Q: The target is a LAGLIDADG homing endonuclease from Mesangiospermae, possibly a single domain of it.

Target sequence: MALVIPEELKAKAEVWYGDEKGQERISFFLREVEMPNGLLPVKDIIECGFVEECGFVWVKQKKKVEHKFEKIGRQVSYGTEISAYVEKHKIRKLTGVKVKELLLWVNLAEIYAADPLAERITFKIPSGLSKTFPARHS

Starting minibinder: DYSNLSYEDAKFYRELNYEELSAIEDALENGEDISEEDIKELKRMKKIVEKALAEVKRRIEKFEKEQNQ

The two are predicted to dock like this:
């Protein structure tokens, strides 16, 4: 399903174009919410946006990216259109990202940190199942 | 826990849970080279998703009854 951004949100958004600027902005957003910088390994960004009032972000990239987090043994798929609401230590209502679980590609709904240093990151799927991994031990 | 979801968020999670259930059922029906342990875990996941769907459906029904009153 193509990402449809409500016109009200788009009117309030700051928008950036191109891969270099997009990568810089994504890194900035992850740092500002105190999340590890490698969580969104998107490539060839066309556009990204941010609505400060509510924390809504989106990213459009040229092609789907599959990434394996080697130290935790998990494959994650990042679609061409990704959106979420971000806040300190939490990415919620995530769309466009799937994790491979037991031969399945399952939508990832939330990513969050339970500890103040964000040393452990929890991936949560829609049904409520979650798994927690060390963020720095690669 | 869906107890504090808005109507729109509840519909969002219902759709995602249906997708998750469909993927599980397809793997159980059409999967090849699935170990006995994987089958056990897929069935466990299915029960969890079915409970989540029931809960979110009750949440949505409550909103829709309030809209009709």

A: Every structure and binding outcome discussed here is a computational prediction, not a measurement.

Q: What happens when the binder's Leu16 is changed to Lys?

A: Predicted affinity is higher, and this variant becomes the reference, the design that subsequent replacements build on. In helix 1, leucine lies against the target's Asn107 and Pro126, while lysine keeps only Pro126. Elsewhere, binder Asp9 gains a salt bridge to target Arg92 and some nonpolar contacts shift. Lysine may suit a partly exposed site, though its own contacts don't explain the gain.

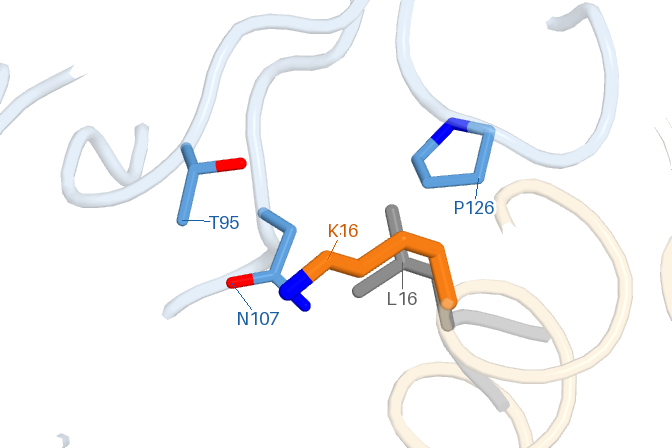
Leu16 to Lys, with the old side chain gray, the new one orange, and target Thr95, Asn107 and Pro126 blue. Throughout, dashed lines are the polar contacts of just the one model drawn; the text follows the consensus of the predictions, so the two can differ.

Q: What about Asp9 to Gln, Phe12 to Met, Ile34 to Pro and Glu41 to Val together?

A: By the model, this variant is far less likely to bind. In the reference, Asp9 pairs with the target's Arg92 and Lys93, while Phe12, Ile34 and Glu41 touch target Lys93, Leu103 and Leu102, respectively. The variant cannot be placed reliably on the target. Lost charge pairing or a proline in the connecting loop could contribute, but neither is isolated.

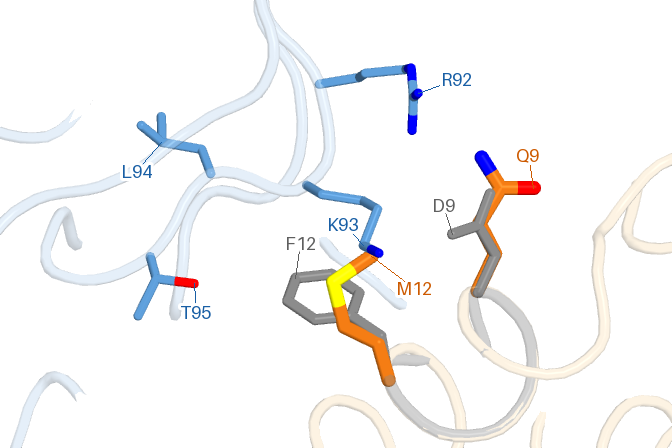
Asp9 to Gln and Phe12 to Met, overlaid on the reference pose near target Arg92 and Lys93.

Q: And Phe12 to Trp, Lys16 to Val, Glu20 to Gln and Glu50 to Leu?

A: The calculation disfavors this set. Trp12 adds contacts with target Leu94, Thr95 and Ala109, Val16 still meets target Pro126, and position 50 stays off the interface. Gln20, however, loses glutamate's hydrogen bonds to target Ser127 and its contact with Ile125. That may outweigh the additions, although no single replacement can be blamed.

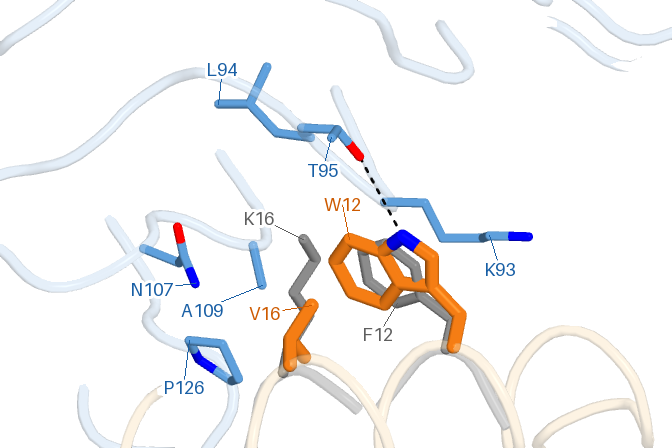
Phe12 to Trp and Lys16 to Val, with target Lys93, Thr95, Ala109 and Pro126.

Q: How does Tyr13 to His fare?

A: Predicted affinity is much lower. From helix 1, tyrosine rests against the target's Ala109 and Pro126 and hydrogen bonds to its Glu110. Histidine holds none of these, and binder Asn17 also loses its bond to the backbone of target Ser127. The smaller, more polar ring probably cannot span this patch.

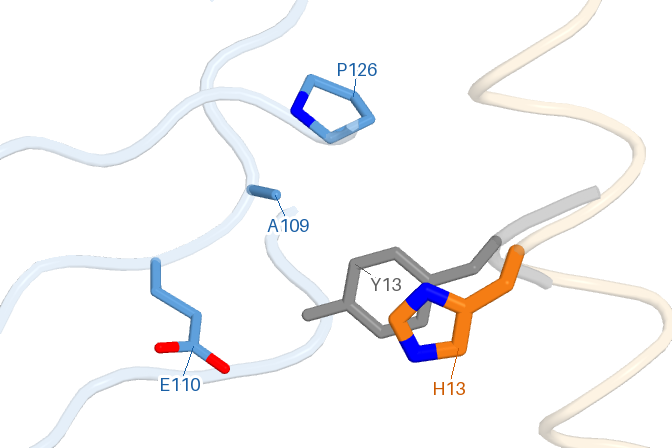
Tyr13 to His beside target Ala109, Glu110 and Pro126.

Q: What does Glu20 to Pro do?

A: It is strongly disfavored by the calculation. Glutamate contacts target Val106 and Ile125 and hydrogen bonds to Ser127, whereas proline only grazes target Val106 and Asn107. Proline has no polar side chain to offer and, lacking a backbone NH, may also distort helix 1.

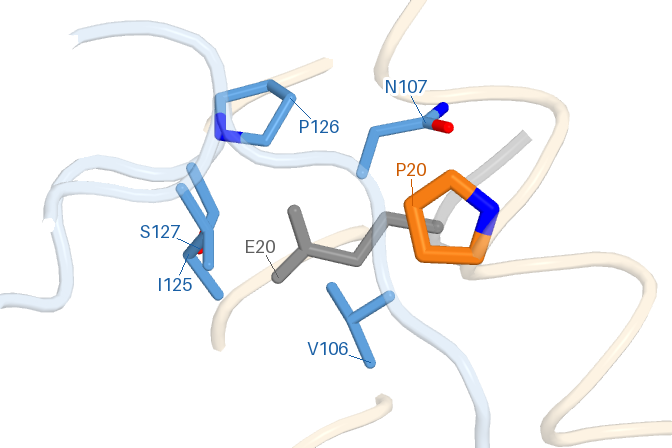
Glu20 to Pro among target Val106, Asn107, Ile125 and Ser127.

Q: And Ala23 to Gly, a turn further along?

A: Predicted affinity is about the same, so the reference stays. Alanine only brushes the target's Leu104 and Trp105, and glycine remains marginally in reach of Leu104. The methyl group seems to contribute little.

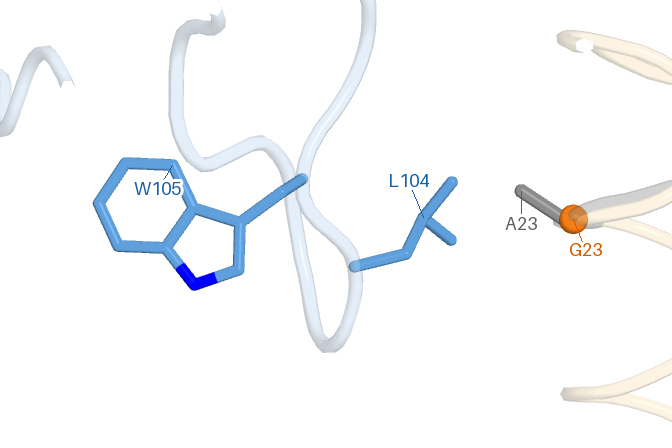
Ala23 to Gly near target Leu104 and Trp105.

Q: What comes of Glu20 to Asp?

A: This variant is more likely to bind, by the model, and becomes the reference. Aspartate keeps the contact with target Val106 but leaves Ile125 and Ser127, hydrogen bonding instead to the backbone and side chain of target Asn107. Binder Asp38 and Met45 also pick up target Leu103 and Leu102, respectively. The shorter side chain plausibly presents the same charge to a better placed partner, with less flexibility to lose.

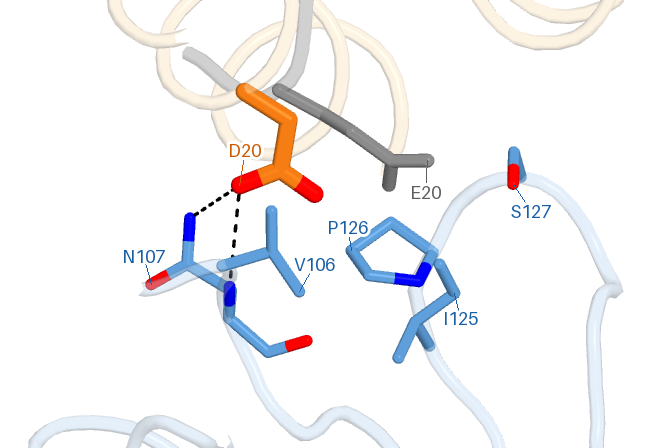
Glu20 to Asp with target Val106, Asn107, Ile125 and Ser127.

Q: In helix 2, what about Asp38 to Tyr?

A: The calculation has no clear preference, and the reference keeps aspartate. Both residues touch target Leu103. Tyrosine also lies against target Leu102 and hydrogen bonds to its backbone, while binder Ala27 reaches target Leu104. Here, extra contacts bring no evident advantage.

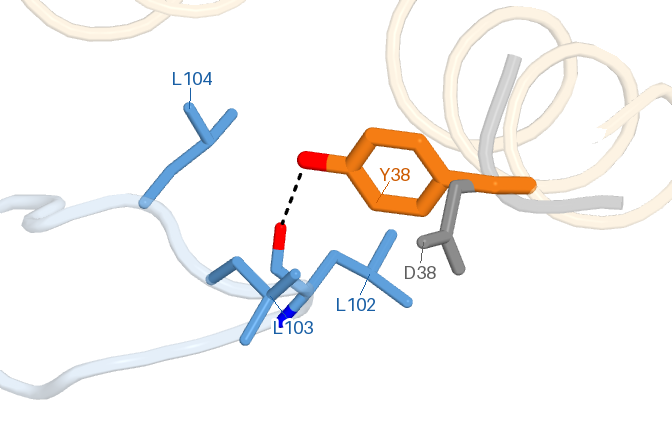
Asp38 to Tyr beside target Leu102, Leu103 and Leu104.

Q: How does Gln67 to Met compare?

A: It is about as likely to bind, by the model, and is not kept. Neither residue, near the end of helix 2, has a lasting contact with the target. Binder Asp20 newly touches target Pro126, without apparent benefit.

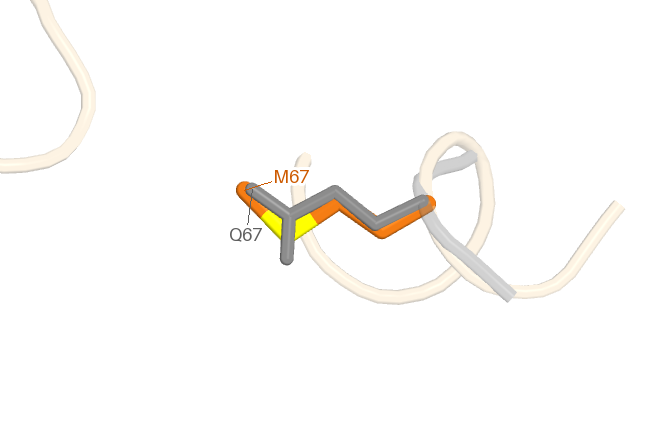
Gln67 to Met, with no target residue close enough to draw.

Q: And Lys47 to Arg?

A: Predicted affinity is essentially unchanged, so lysine stays. The replacement preserves a positive charge in helix 2, at a site where neither side chain engages the target.

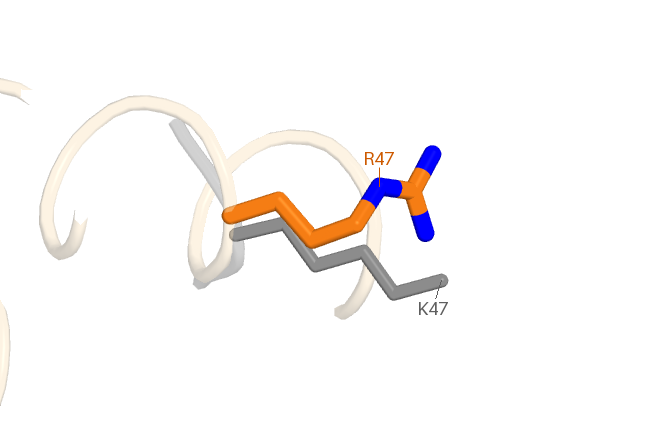
Lys47 to Arg, with no target residue within drawing range.

Q: What is the result of Asp20 to Val?

A: The model makes binding far less likely. Valine touches the target's Val106 and Pro126 but cannot reproduce aspartate's hydrogen bonds to Asn107, and binder Met45 loses target Leu102. Like proline, valine is nonpolar and a poor fit for helices, so both missing bonds and backbone strain may matter.

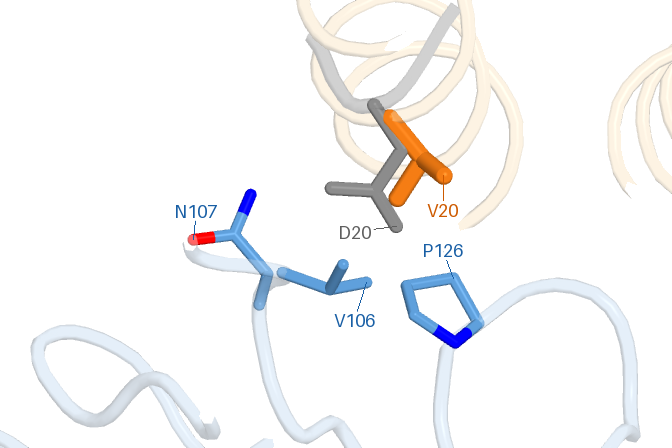
Asp20 to Val near target Val106, Asn107 and Pro126.

Q: What does Phe12 to Met do on its own?

A: It is neither favored nor disfavored by the calculation, and is not carried forward. Methionine preserves the contact with target Lys93. Elsewhere, the binder gains contacts with target Asn107, Ser127 and Leu129, but loses those with Arg92 and Leu103 and its Tyr13 hydrogen bond to target Glu110. This hints that Tyr13 matters for more than that bond, and that Met12 alone may not account for the earlier combined result.

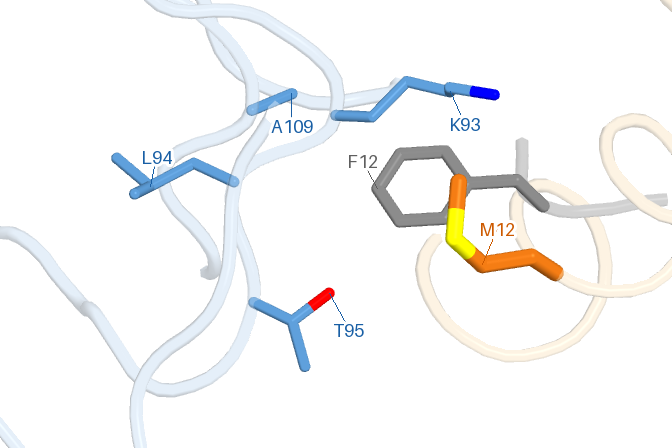
Phe12 to Met with target Lys93, Leu94, Thr95 and Ala109.

Q: What about Glu41 to Gly?

A: Predicted affinity holds about level, and the reference stands. Glutamate leans on target Leu102 from helix 2, while glycine hardly reaches it, so this contact appears dispensable.

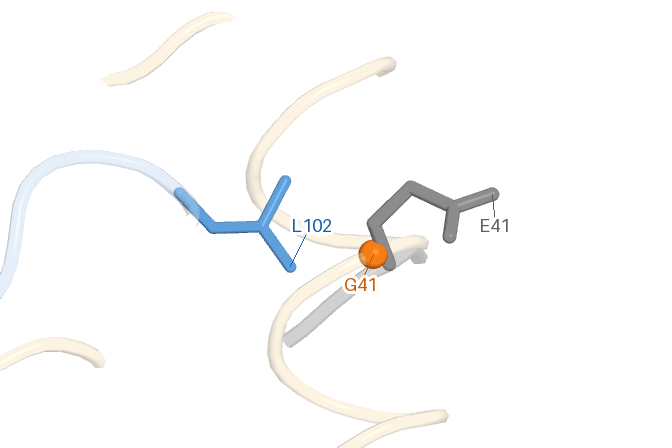
Glu41 to Gly next to target Leu102.

Q: Back in helix 1, how does Glu19 to Gln fare?

A: The calculation rates the two alike, and glutamate stays. Both hydrogen bond to target Asn107, an interaction that a neutral amide can make as well as a carboxylate.

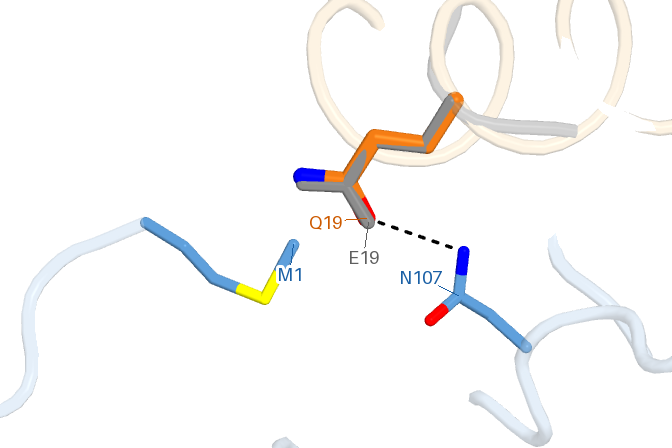
Glu19 to Gln with target Met1 and Asn107.

Q: And Glu19 to Asp?

A: By the model, binding is about equally likely, leaving the reference as it is. The shorter side chain loses the hydrogen bond to target Asn107 and only skims that residue. The bond from binder position 19 thus seems much less important than those from position 20.

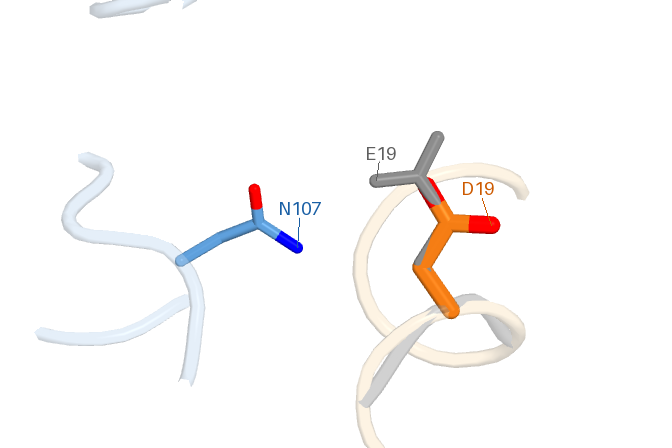
Glu19 to Asp beside target Asn107.

Q: What follows from Asp38 to Glu?

A: There is no real change in predicted affinity, and it is not adopted. Either acid touches target Leu103, and the added length finds no new partner.

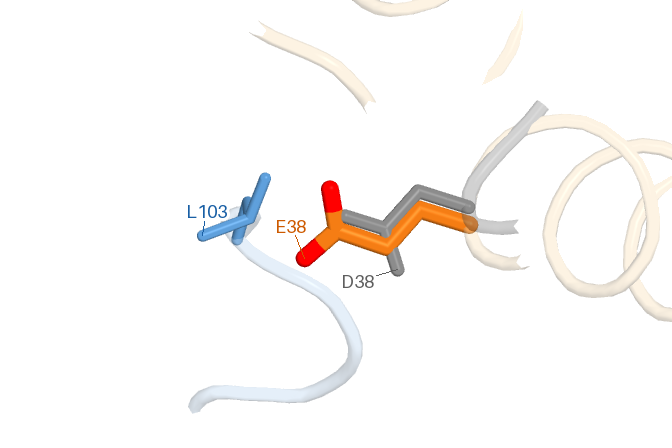
Asp38 to Glu next to target Leu103.

Q: In the binder's opening loop, what about Tyr2 to Val?

A: The calculation is indifferent, so tyrosine remains. Its hydrogen bond to the backbone of target Pro126 disappears, and valine makes no lasting contact. Binder Asn17 gains a bond to that same backbone, which may compensate.

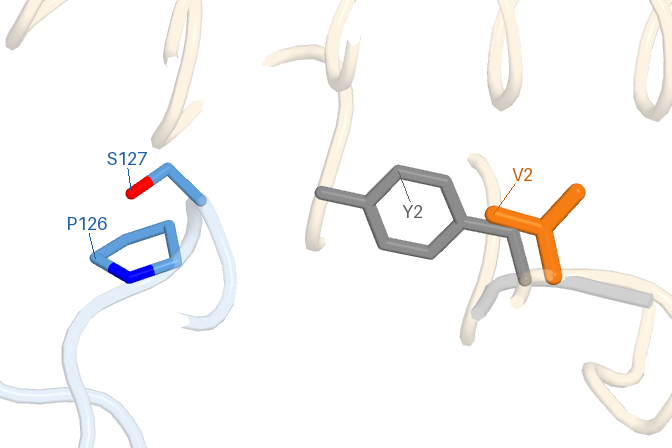
Tyr2 to Val near target Pro126 and Ser127.

Q: How do Tyr2 to Phe, Phe12 to Tyr, Asp38 to Tyr and Phe63 to His fare together?

A: The calculation favors this variant, and it becomes the reference. Phe2 trades the bond to target Pro126 for contact with Ser127. Tyr12 keeps target Lys93 and adds Leu94, with a hydrogen bond to its backbone, presumably through the new hydroxyl. Tyr38 again meets target Leu102 and Leu103 and bonds to the Leu102 backbone, while position 63 stays off the interface.

Elsewhere, binder Lys16 touches target Asn107, binder Asn17 bonds to the backbone of target Pro126, and binder Ala27 meets target Leu104. Tyr12 is a plausible contributor, but it is not isolated, and Tyr38 alone is neutral, so the credit belongs to the set.

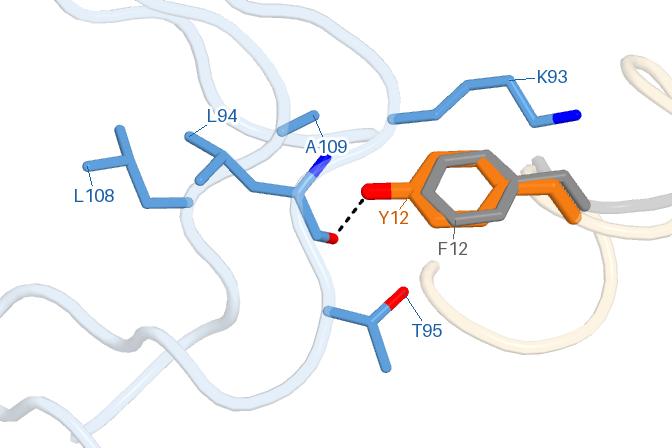
Phe12 to Tyr among target Lys93, Leu94, Thr95 and Ala109.

Q: What does Ile48 to Val do?

A: Predicted affinity is much the same, and isoleucine is retained. Both branched side chains reach target Leu129 from helix 2, so one carbon fewer seems tolerable.

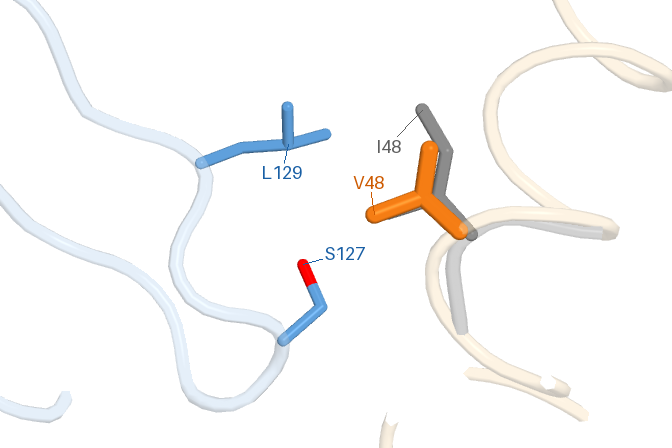
Ile48 to Val with target Ser127 and Leu129.

Q: Which design comes out best overall?

A: The one carrying Tyr2 to Phe, Phe12 to Tyr, Leu16 to Lys, Glu20 to Asp, Asp38 to Tyr and Phe63 to His. By the model, it is far more likely to bind than the starting design, and its interface is predicted with confidence.

Final sequence: DFSNLSYEDAKYYREKNYEDLSAIEDALENGEDISEEYIKELKRMKKIVEKALAEVKRRIEKHEKEQNQ

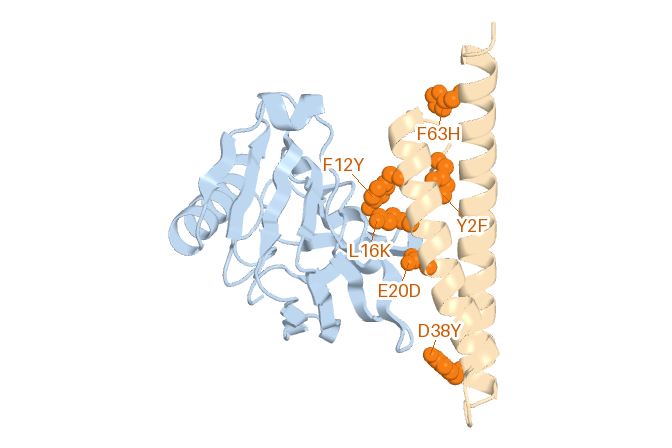
The whole final complex, with the target pale blue, the binder pale orange and side chains that differ from the start as orange spheres.

Q: What does this target want from a binder?

A: The predictions point most clearly to binder positions 13 and 20 in helix 1. At 13 they favor tyrosine, whose ring covers target Ala109 and Pro126 and whose hydroxyl can reach Glu110. At 20 they favor an acid, with aspartate, bonded to target Asn107, ahead of glutamate. Lysine is preferred to leucine at 16.

They also favor tyrosines at 12 and 38, which combine packing with backbone hydrogen bonds at target Leu94 and Leu102, though the gain appears only in a set with Phe2 and His63. In the final model, the binder's nonpolar Ile24, Ala27, Leu42, Met45 and Ile48 cover the target's Leu102, Leu104 and Leu129, and binder Asp9 complements target Arg92 and Lys93. The single replacements at binder positions 2, 12, 19, 23, 38, 41, 47, 48 and 67 make little difference, even when a hydrogen bond comes or goes.

The predictions argue against histidine at 13 and proline or valine at 20. Removing the charge at 9 or 20 and putting proline at 34 also call for caution, although those replacements are disfavored only as parts of larger sets.